# Editing an antibody against a DUF1840 protein

The surface this antibody covers is mostly helical, with charged side chains set among small hydrophobic patches. It belongs to a DUF1840 domain-containing protein from Pseudomonadota, and the binder is an Fv, a pair of heavy and light variable domains.

Target: MLITFRCKAYANITMFGDVGLQMLKLMGHSETVPGAILANDVPQALEQLKAAVEVEKRKAANAEPENDSDEDAEPAISVNHRALPLIELLSAAVKEKCDVMWEST

Starting antibody: VH: QVQLVQSGAEVKKPGASVKVSCKASGYTVTDSFMNWVRQAPGQGLEWMGDILLGEGLPQYDKKFQGRVTMTRDTSISTAYMELSRLRSDDTAVYYCARPVGFYYDFFGELVWGQGTTVTVSS VL: DIQMTQSPSFLSASVGDRVTITCRASQGISFILAWYQQKPEKAPKRLIYAASFLDSGVPSRFSGSGSGTEFTLTISSLQPEDFATYYCQQHSDGTWTFGQGTKLEIK

All structures and binding changes here are computed, not measured in the lab. Antibody residues carry H: or L: for the heavy or light chain, and target residues have no prefix. Numbering runs sequentially along each chain. Each mutant is made from the best design so far, called the working design.

1. L:Ile32Gln replaces a CDR-L1 side chain that rests against Glu47. Predicted binding improves over the starting design. The glutamine hydrogen-bonds to Glu47 and Lys50, so an amide probably suits this charged spot better than a hydrocarbon does. The edit is kept.

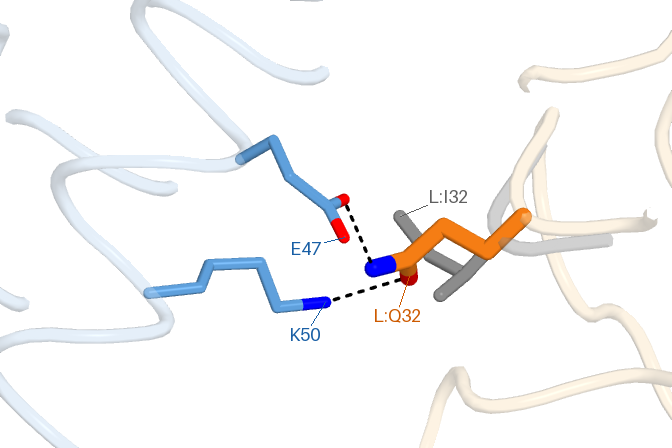
L:Ile32Gln beside Glu47 and Lys50, with the old side chain in gray, the new one in orange and target residues in blue. Only one of the repeated predictions is pictured each time, with dashes for its possible hydrogen bonds; the description keeps to bonds found in a majority of the models.

2. This mutant combines H:Phe33Trp, L:Ser30Gly, L:Phe31His and L:His91Gly. H:Phe33 lies against Glu54, Val55 and Arg58, L:Ser30 grazes Val94, L:Phe31 covers Pro43, Leu46 and Val94, and L:His91 hydrogen-bonds to Glu47. The modelled grip loosens sharply, and no reliable pose emerges. Lost hydrophobic and polar contacts could both contribute.

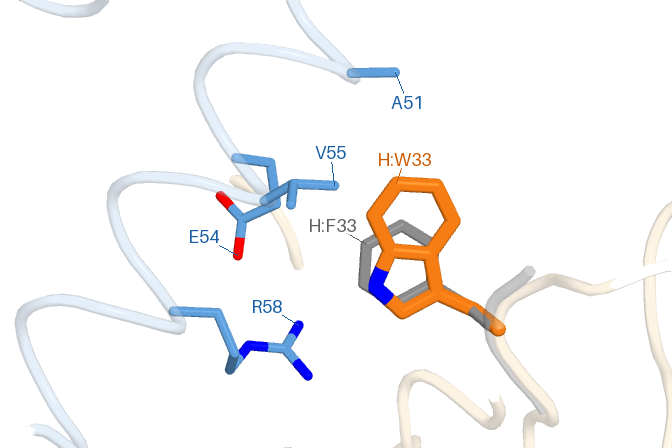
H:Phe33Trp laid onto the earlier design's pose, near Ala51, Glu54, Val55 and Arg58.

3. H:Phe102Tyr adds a hydroxyl to a CDR-H3 ring with no consistent target contact. Introduce it and you get no real shift in predicted binding. The tyrosine only brushes Gln48, probably too lightly to matter, and the edit is set aside.

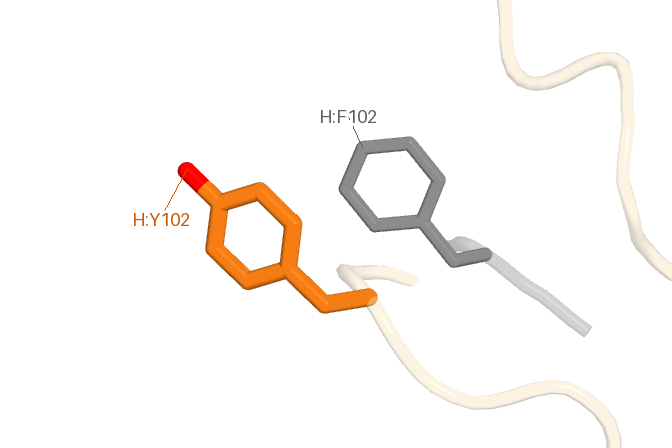
H:Phe102Tyr, with no target residue close enough to draw.

4. L:Gln32Tyr replaces the amide bonded to Glu47 and Lys50. Once it is made, the binder is expected to grip about as tightly as the working design. The tyrosine leans on both residues and still hydrogen-bonds to Lys50. Nearby, L:Ser52 and L:Phe53 reach Lys97, while L:Phe31 trades Pro43 for Ser91. Gains and losses seem to cancel, and glutamine stays.

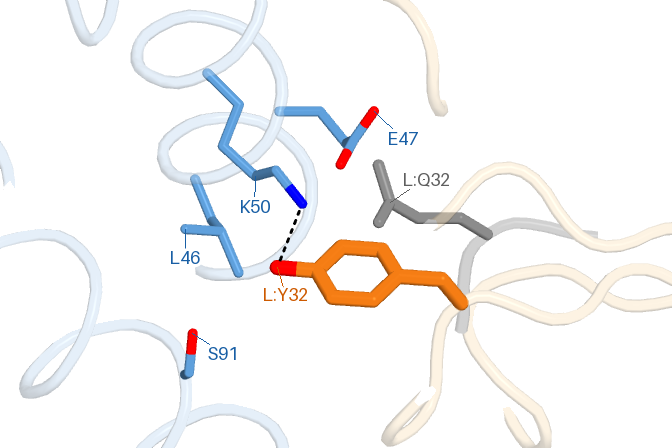
L:Gln32Tyr among Leu46, Glu47, Lys50 and Ser91.

5. Next come H:Leu57Asp, H:Phe107Leu and L:Phe53Pro. H:Leu57, in CDR-H2, makes a backbone hydrogen bond to Arg58 and lies along Arg58, Lys59 and Asn62. H:Phe107 meets Pro43 and Gln44, and L:Phe53 skims Asn40. Predicted affinity worsens greatly. The mutant cannot be placed with confidence, though reduced hydrophobic surface or a proline-distorted CDR-L2 might be responsible.

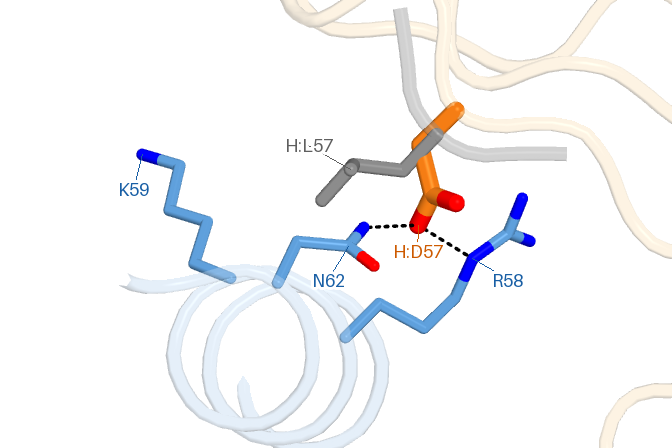
H:Leu57Asp beside Arg58, Lys59 and Asn62.

6. H:Leu57Val shortens that same leucine along Arg58, Lys59 and Asn62, while L:Ser30Arg and L:Gly94Ser alter residues that graze Val94 and Glu54, respectively. Computed binding deteriorates badly versus the working design. There is no dependable pose, but valine may lack the reach to lie along the target's long side chains.

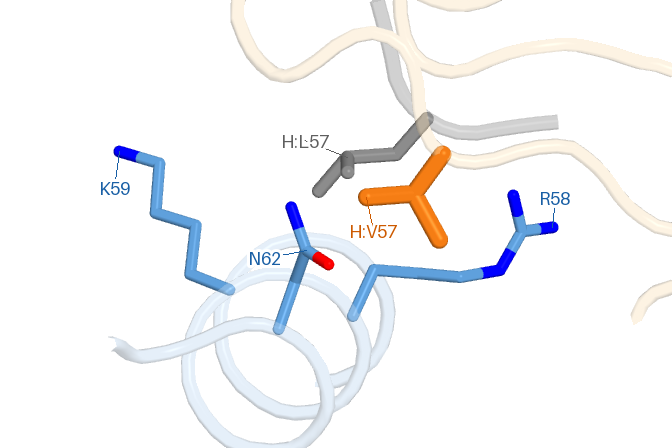
H:Leu57Val with Arg58, Lys59 and Asn62.

7. H:Tyr104Phe and L:Ser30Asn accompany the reversion L:Gln32Ile. H:Tyr104 touches Gln48 and makes a backbone hydrogen bond to it, L:Ser30 brushes Val94, and L:Gln32 bonds to Glu47 and Lys50. The mutant's predicted grip loosens, and its placement is uncertain. Giving up the glutamine's hydrogen bonds is a likely contributor, given mutant 1.

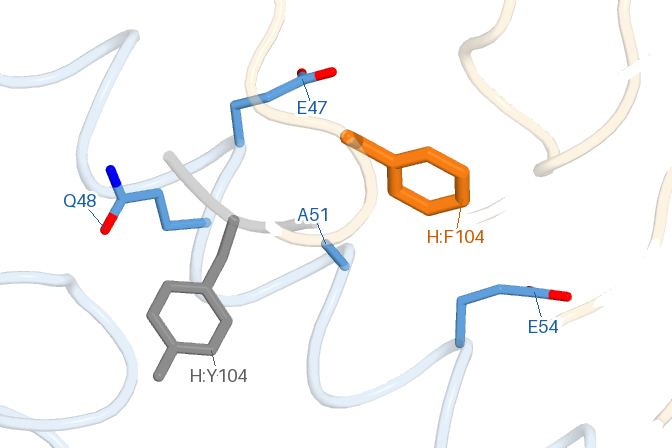
H:Tyr104Phe laid onto the earlier design's pose, near Glu47, Gln48, Ala51 and Glu54.

8. H:Leu57Lys, H:Phe106Asn and L:Phe31His make hydrophobic positions polar. H:Leu57 lines Arg58, Lys59 and Asn62, H:Phe106 meets Gln48, and L:Phe31 covers Pro43, Leu46 and Val94. Introduce them and you get a steep decline in predicted binding, with no trustworthy pose. Lysine may be repelled by Arg58 and Lys59, and histidine may suit the greasy patch poorly.

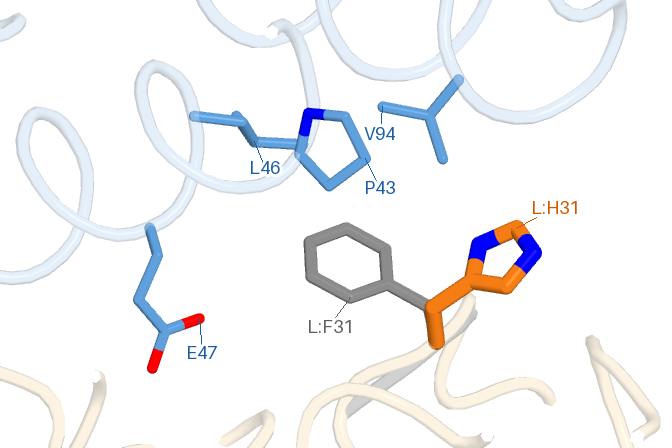
L:Phe31His laid onto the earlier design's pose, beside Pro43, Leu46, Glu47 and Val94.

9. This mutant carries H:Leu52Ile, H:Phe102Tyr and L:Gly94Ser. H:Leu52, in CDR-H2, contacts Val55, H:Phe102 has no regular partner, and L:Gly94, in CDR-L3, just reaches Glu54. With these edits, the binder is predicted to grip more tightly than the working design. H:Ile52 touches Arg58 as well as Val55, L:Ser94 settles against Glu54, and H:Tyr102 remains unengaged. A closer fit along this helix may explain the gain, though no edit can claim it alone. All three carry forward.

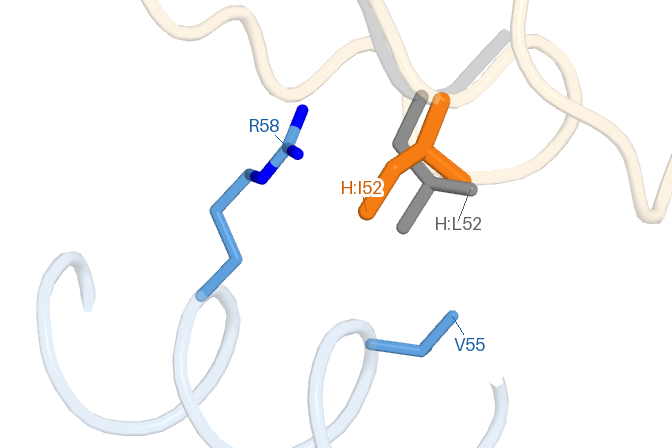
H:Leu52Ile next to Val55 and Arg58.

10. The edits are H:Phe33Leu, H:Ile51Thr, L:Phe31Leu and L:His91Asp. H:Phe33 contacts Glu54 and Arg58, H:Ile51 skims Arg58, L:Phe31 spans Pro43, Leu46, Glu47 and Val94, and L:His91 touches and hydrogen-bonds to Glu47. Computed affinity is much worse, and the pose is unresolved. Aspartate could repel Glu47, and leucines may not fill the space the rings leave.

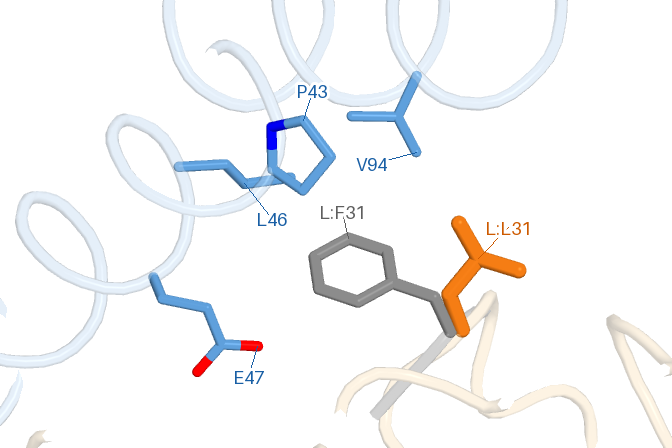
L:Phe31Leu laid onto the earlier design's pose, beside Pro43, Leu46, Glu47 and Val94.

11. H:Asp31Asn, H:Tyr103Trp and H:Phe107Tyr come together. H:Asp31 has no lasting contact, H:Tyr103 grazes Ala51, and H:Phe107 sits on Pro43, Gln44 and Glu47. Predicted binding deteriorates versus the working design. The tryptophan covers Ala51 and Val55, but H:Tyr107 retains only Gln44, a loss that may outweigh the added contact.

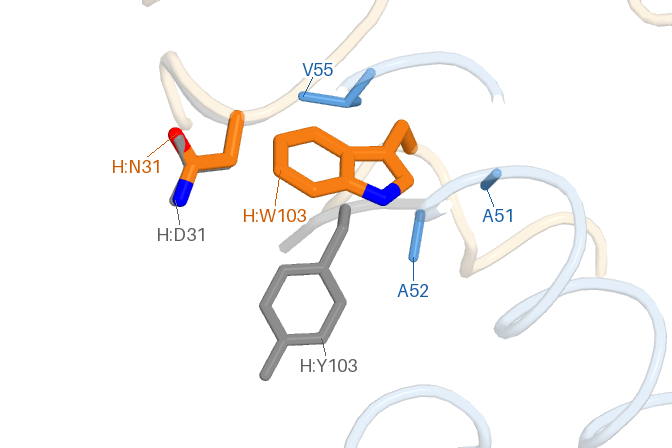
H:Tyr103Trp and H:Asp31Asn with Ala51, Ala52 and Val55, the old binder laid onto the new pose.

12. This mutant combines H:Tyr103Val, H:Phe106Ser, L:Ser30Asp and L:His91Tyr. H:Tyr103 and H:Phe106 only brush Ala51 and Glu47, respectively, L:Ser30 has no stable partner, and L:His91 touches and hydrogen-bonds to Glu47. The modelled grip tightens, and the pose shifts. H:Ser106 hydrogen-bonds to Asp41, L:Asp30 forms a salt bridge with Lys95, L:Tyr91 rests on Glu47, and H:Val103 grazes Gly28. Elsewhere, H:Phe33 gains Ala51, L:Phe31 exchanges Pro43 and Glu47 for Ser91 and Lys95, and L:Gln32 loses its bond to Glu47. The new polar pairings plausibly outweigh the lost ones. All four edits join the working design.

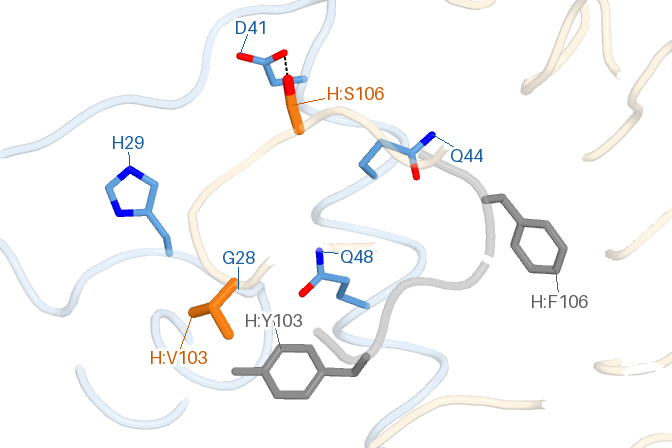
H:Tyr103Val and H:Phe106Ser with Gly28, His29, Asp41, Gln44 and Gln48, the old binder laid onto the new pose.

13. The light chain takes L:Tyr49Ser, L:Phe53Trp, L:Tyr91Ala and L:Ser92Thr. The framework residue L:Tyr49 contacts Pro43, L:Phe53 spans Asn40, Pro43, Val94 and Lys97, L:Tyr91 meets Glu47, and L:Ser92 skims Lys50. Introduce these and you get a decline in expected binding. The tryptophan adds Ala39, but the other edited positions disengage and L:Ala50 loses Pro43. A bigger ring probably cannot make up for the missing tyrosines.

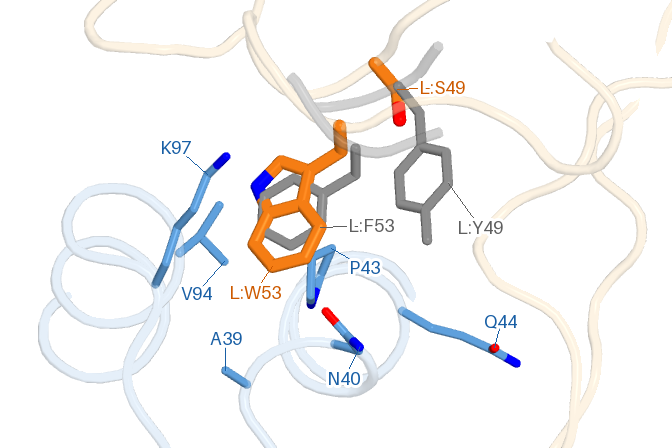
L:Phe53Trp and L:Tyr49Ser near Ala39, Asn40, Pro43, Gln44, Val94 and Lys97.

14. H:Asp50Leu removes the CDR-H2 carboxylate that forms a salt bridge with Arg58. Once it is made, the binder is predicted to grip far more loosely than the working design. No convincing pose results, but this edit stands alone, so the loss belongs to it. Leucine likely leaves the arginine's charge without a partner inside the interface.

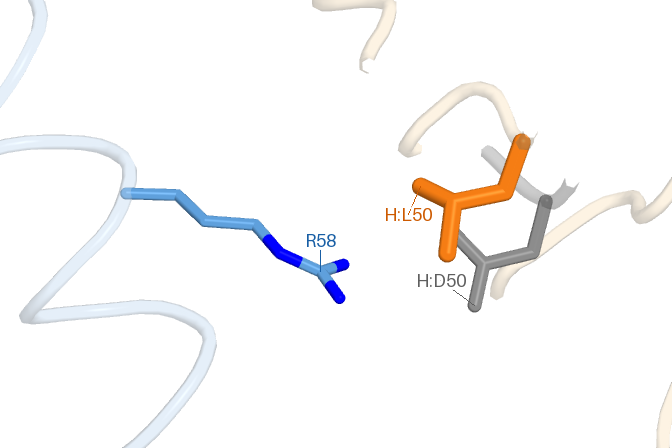
H:Asp50Leu beside Arg58.

15. Here the edits are H:Phe33Tyr, H:Val103Trp, H:Ser106Asn and L:Gln32Lys. H:Phe33 covers Ala51, Glu54, Val55 and Arg58, and H:Val103 brushes Gly28. H:Ser106 hydrogen-bonds to Asp41, as L:Gln32 does to Lys50. Predicted affinity worsens markedly, leaving no clear pose. A lysine facing Lys50 could be repelled, and the larger heavy-chain residues could crowd the interface.

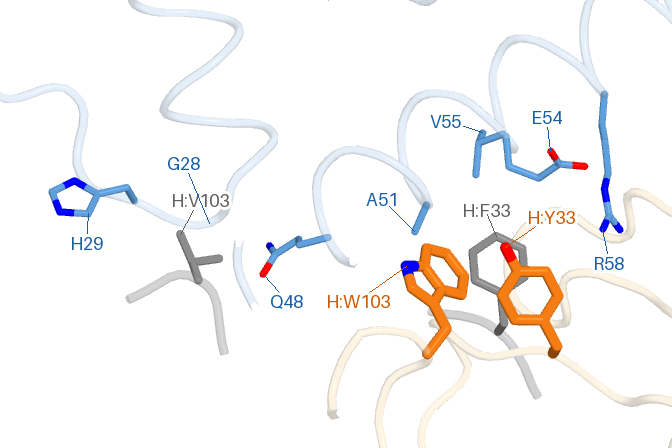
H:Phe33Tyr and H:Val103Trp with Gly28, His29, Gln48, Ala51, Glu54, Val55 and Arg58.

16. H:Leu57Met, H:Gln59Asp and L:Asp30Glu are combined. H:Leu57 lines Arg58, Lys59 and Asn62, H:Gln59 touches Arg58, and L:Asp30 pairs with Lys95. Modelled binding deteriorates versus the working design. Methionine keeps the backbone bond to Arg58 but drops Asn62, and L:Glu30 loses the salt bridge, merely grazing Ser91. H:Asp59 bridges to Arg58, and H:Glu55 to Lys59, but the new aspartate also sits near Glu54. That repulsion and the lost contacts may cost more than the new bridges return.

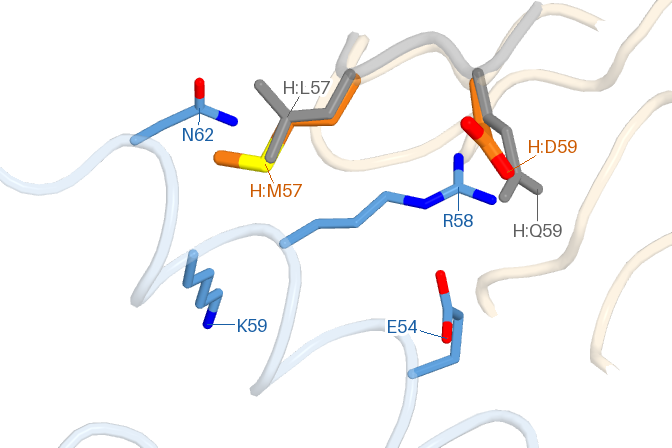
H:Leu57Met and H:Gln59Asp near Glu54, Arg58, Lys59 and Asn62.

17. This mutant has H:Leu57Tyr, H:Ser106Val and L:Phe31Asp. H:Leu57 contacts Arg58, Lys59 and Asn62, H:Ser106 bonds to Asp41, and L:Phe31 covers Leu46, Ser91, Val94 and Lys95. The predicted grip loosens drastically. Tyrosine preserves the leucine's contacts, but valine leaves Asp41 for Glu47, L:Asp31 only skims Lys95, and L:Phe53 loses Val94. Uncovering the hydrophobic patch and breaking the Asp41 bond are the likelier causes.

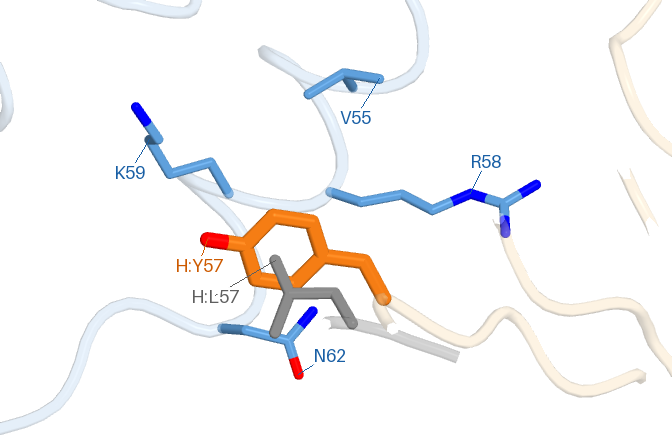
H:Leu57Tyr with Val55, Arg58, Lys59 and Asn62.

18. H:Tyr102Gly, L:Phe31Asp and L:Tyr91Thr each remove a ring. H:Tyr102 brushes Gly28 and Gln48, L:Phe31 covers Leu46, Ser91, Val94 and Lys95, and L:Tyr91 rests on Glu47. Introduce them and you get a large decline in computed binding. The replacements make only glancing contacts, and L:Asp30 loses its bridge to Lys95. As in mutant 17, a small charged residue seems a poor match for Leu46 and Val94.

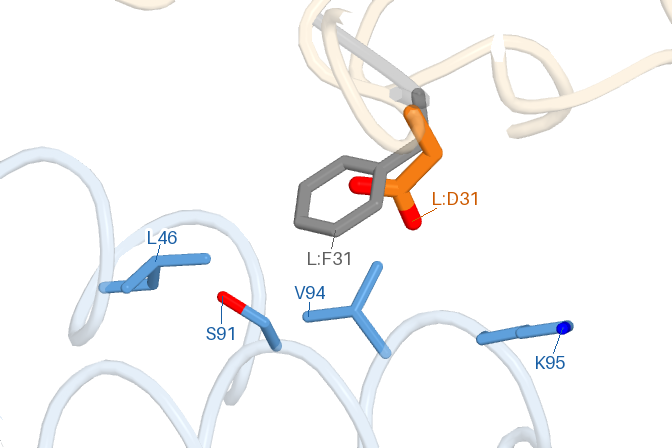
L:Phe31Asp beside Leu46, Ser91, Val94 and Lys95.

The best design overall is mutant 12, which carries H:Leu52Ile, H:Phe102Tyr, H:Tyr103Val, H:Phe106Ser, L:Ser30Asp, L:Ile32Gln, L:His91Tyr and L:Gly94Ser. It is predicted to bind far better than the starting antibody, with moderate confidence in the modelled interface.

Final antibody: VH: QVQLVQSGAEVKKPGASVKVSCKASGYTVTDSFMNWVRQAPGQGLEWMGDIILGEGLPQYDKKFQGRVTMTRDTSISTAYMELSRLRSDDTAVYYCARPVGYVYDSFGELVWGQGTTVTVSS VL: DIQMTQSPSFLSASVGDRVTITCRASQGIDFQLAWYQQKPEKAPKRLIYAASFLDSGVPSRFSGSGSGTEFTLTISSLQPEDFATYYCQQYSDSTWTFGQGTKLEIK

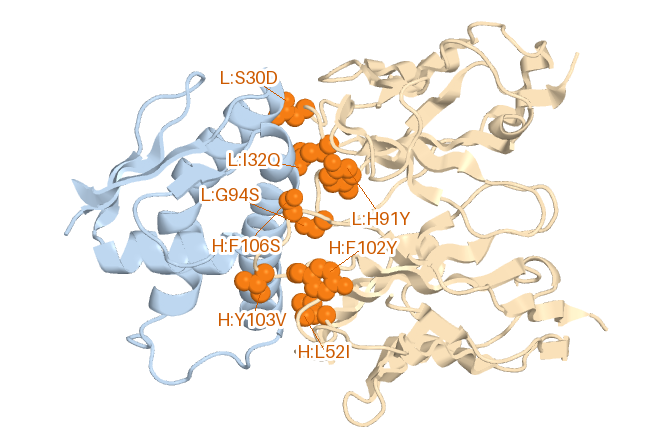
The final complex, with the target in pale blue, the binder in pale orange and side chains that differ from the start as orange spheres.

On the heavy chain, the predictions favor an acid at H:50 to pair with Arg58, surrounded by hydrophobic H:Phe33, H:Ile52 and H:Leu57 along the helix from Ala51 to Asn62. A small hydrogen-bond donor at H:106 appears to suit Asp41.

On the light chain, they favor a neutral hydrogen-bonding residue at L:32 facing Lys50, where glutamine and tyrosine perform alike. The best design also puts a short acid at L:30 for Lys95 and a serine at L:94 against Glu54. Aromatic rings at L:31, L:49 and L:53 cover the patch formed by Pro43, Leu46 and Val94, and another at L:91 lies against Glu47.

The predictions argue against removing the acid at H:50, shrinking those light-chain rings, or placing like charges near Glu47, Lys50, Glu54 or Arg58. Every mutant that changes H:Phe33, H:Leu57 or L:Phe31 also fares worse. Those changes always come with other edits, so their individual costs are unknown, but the predictions favor leaving these residues in place.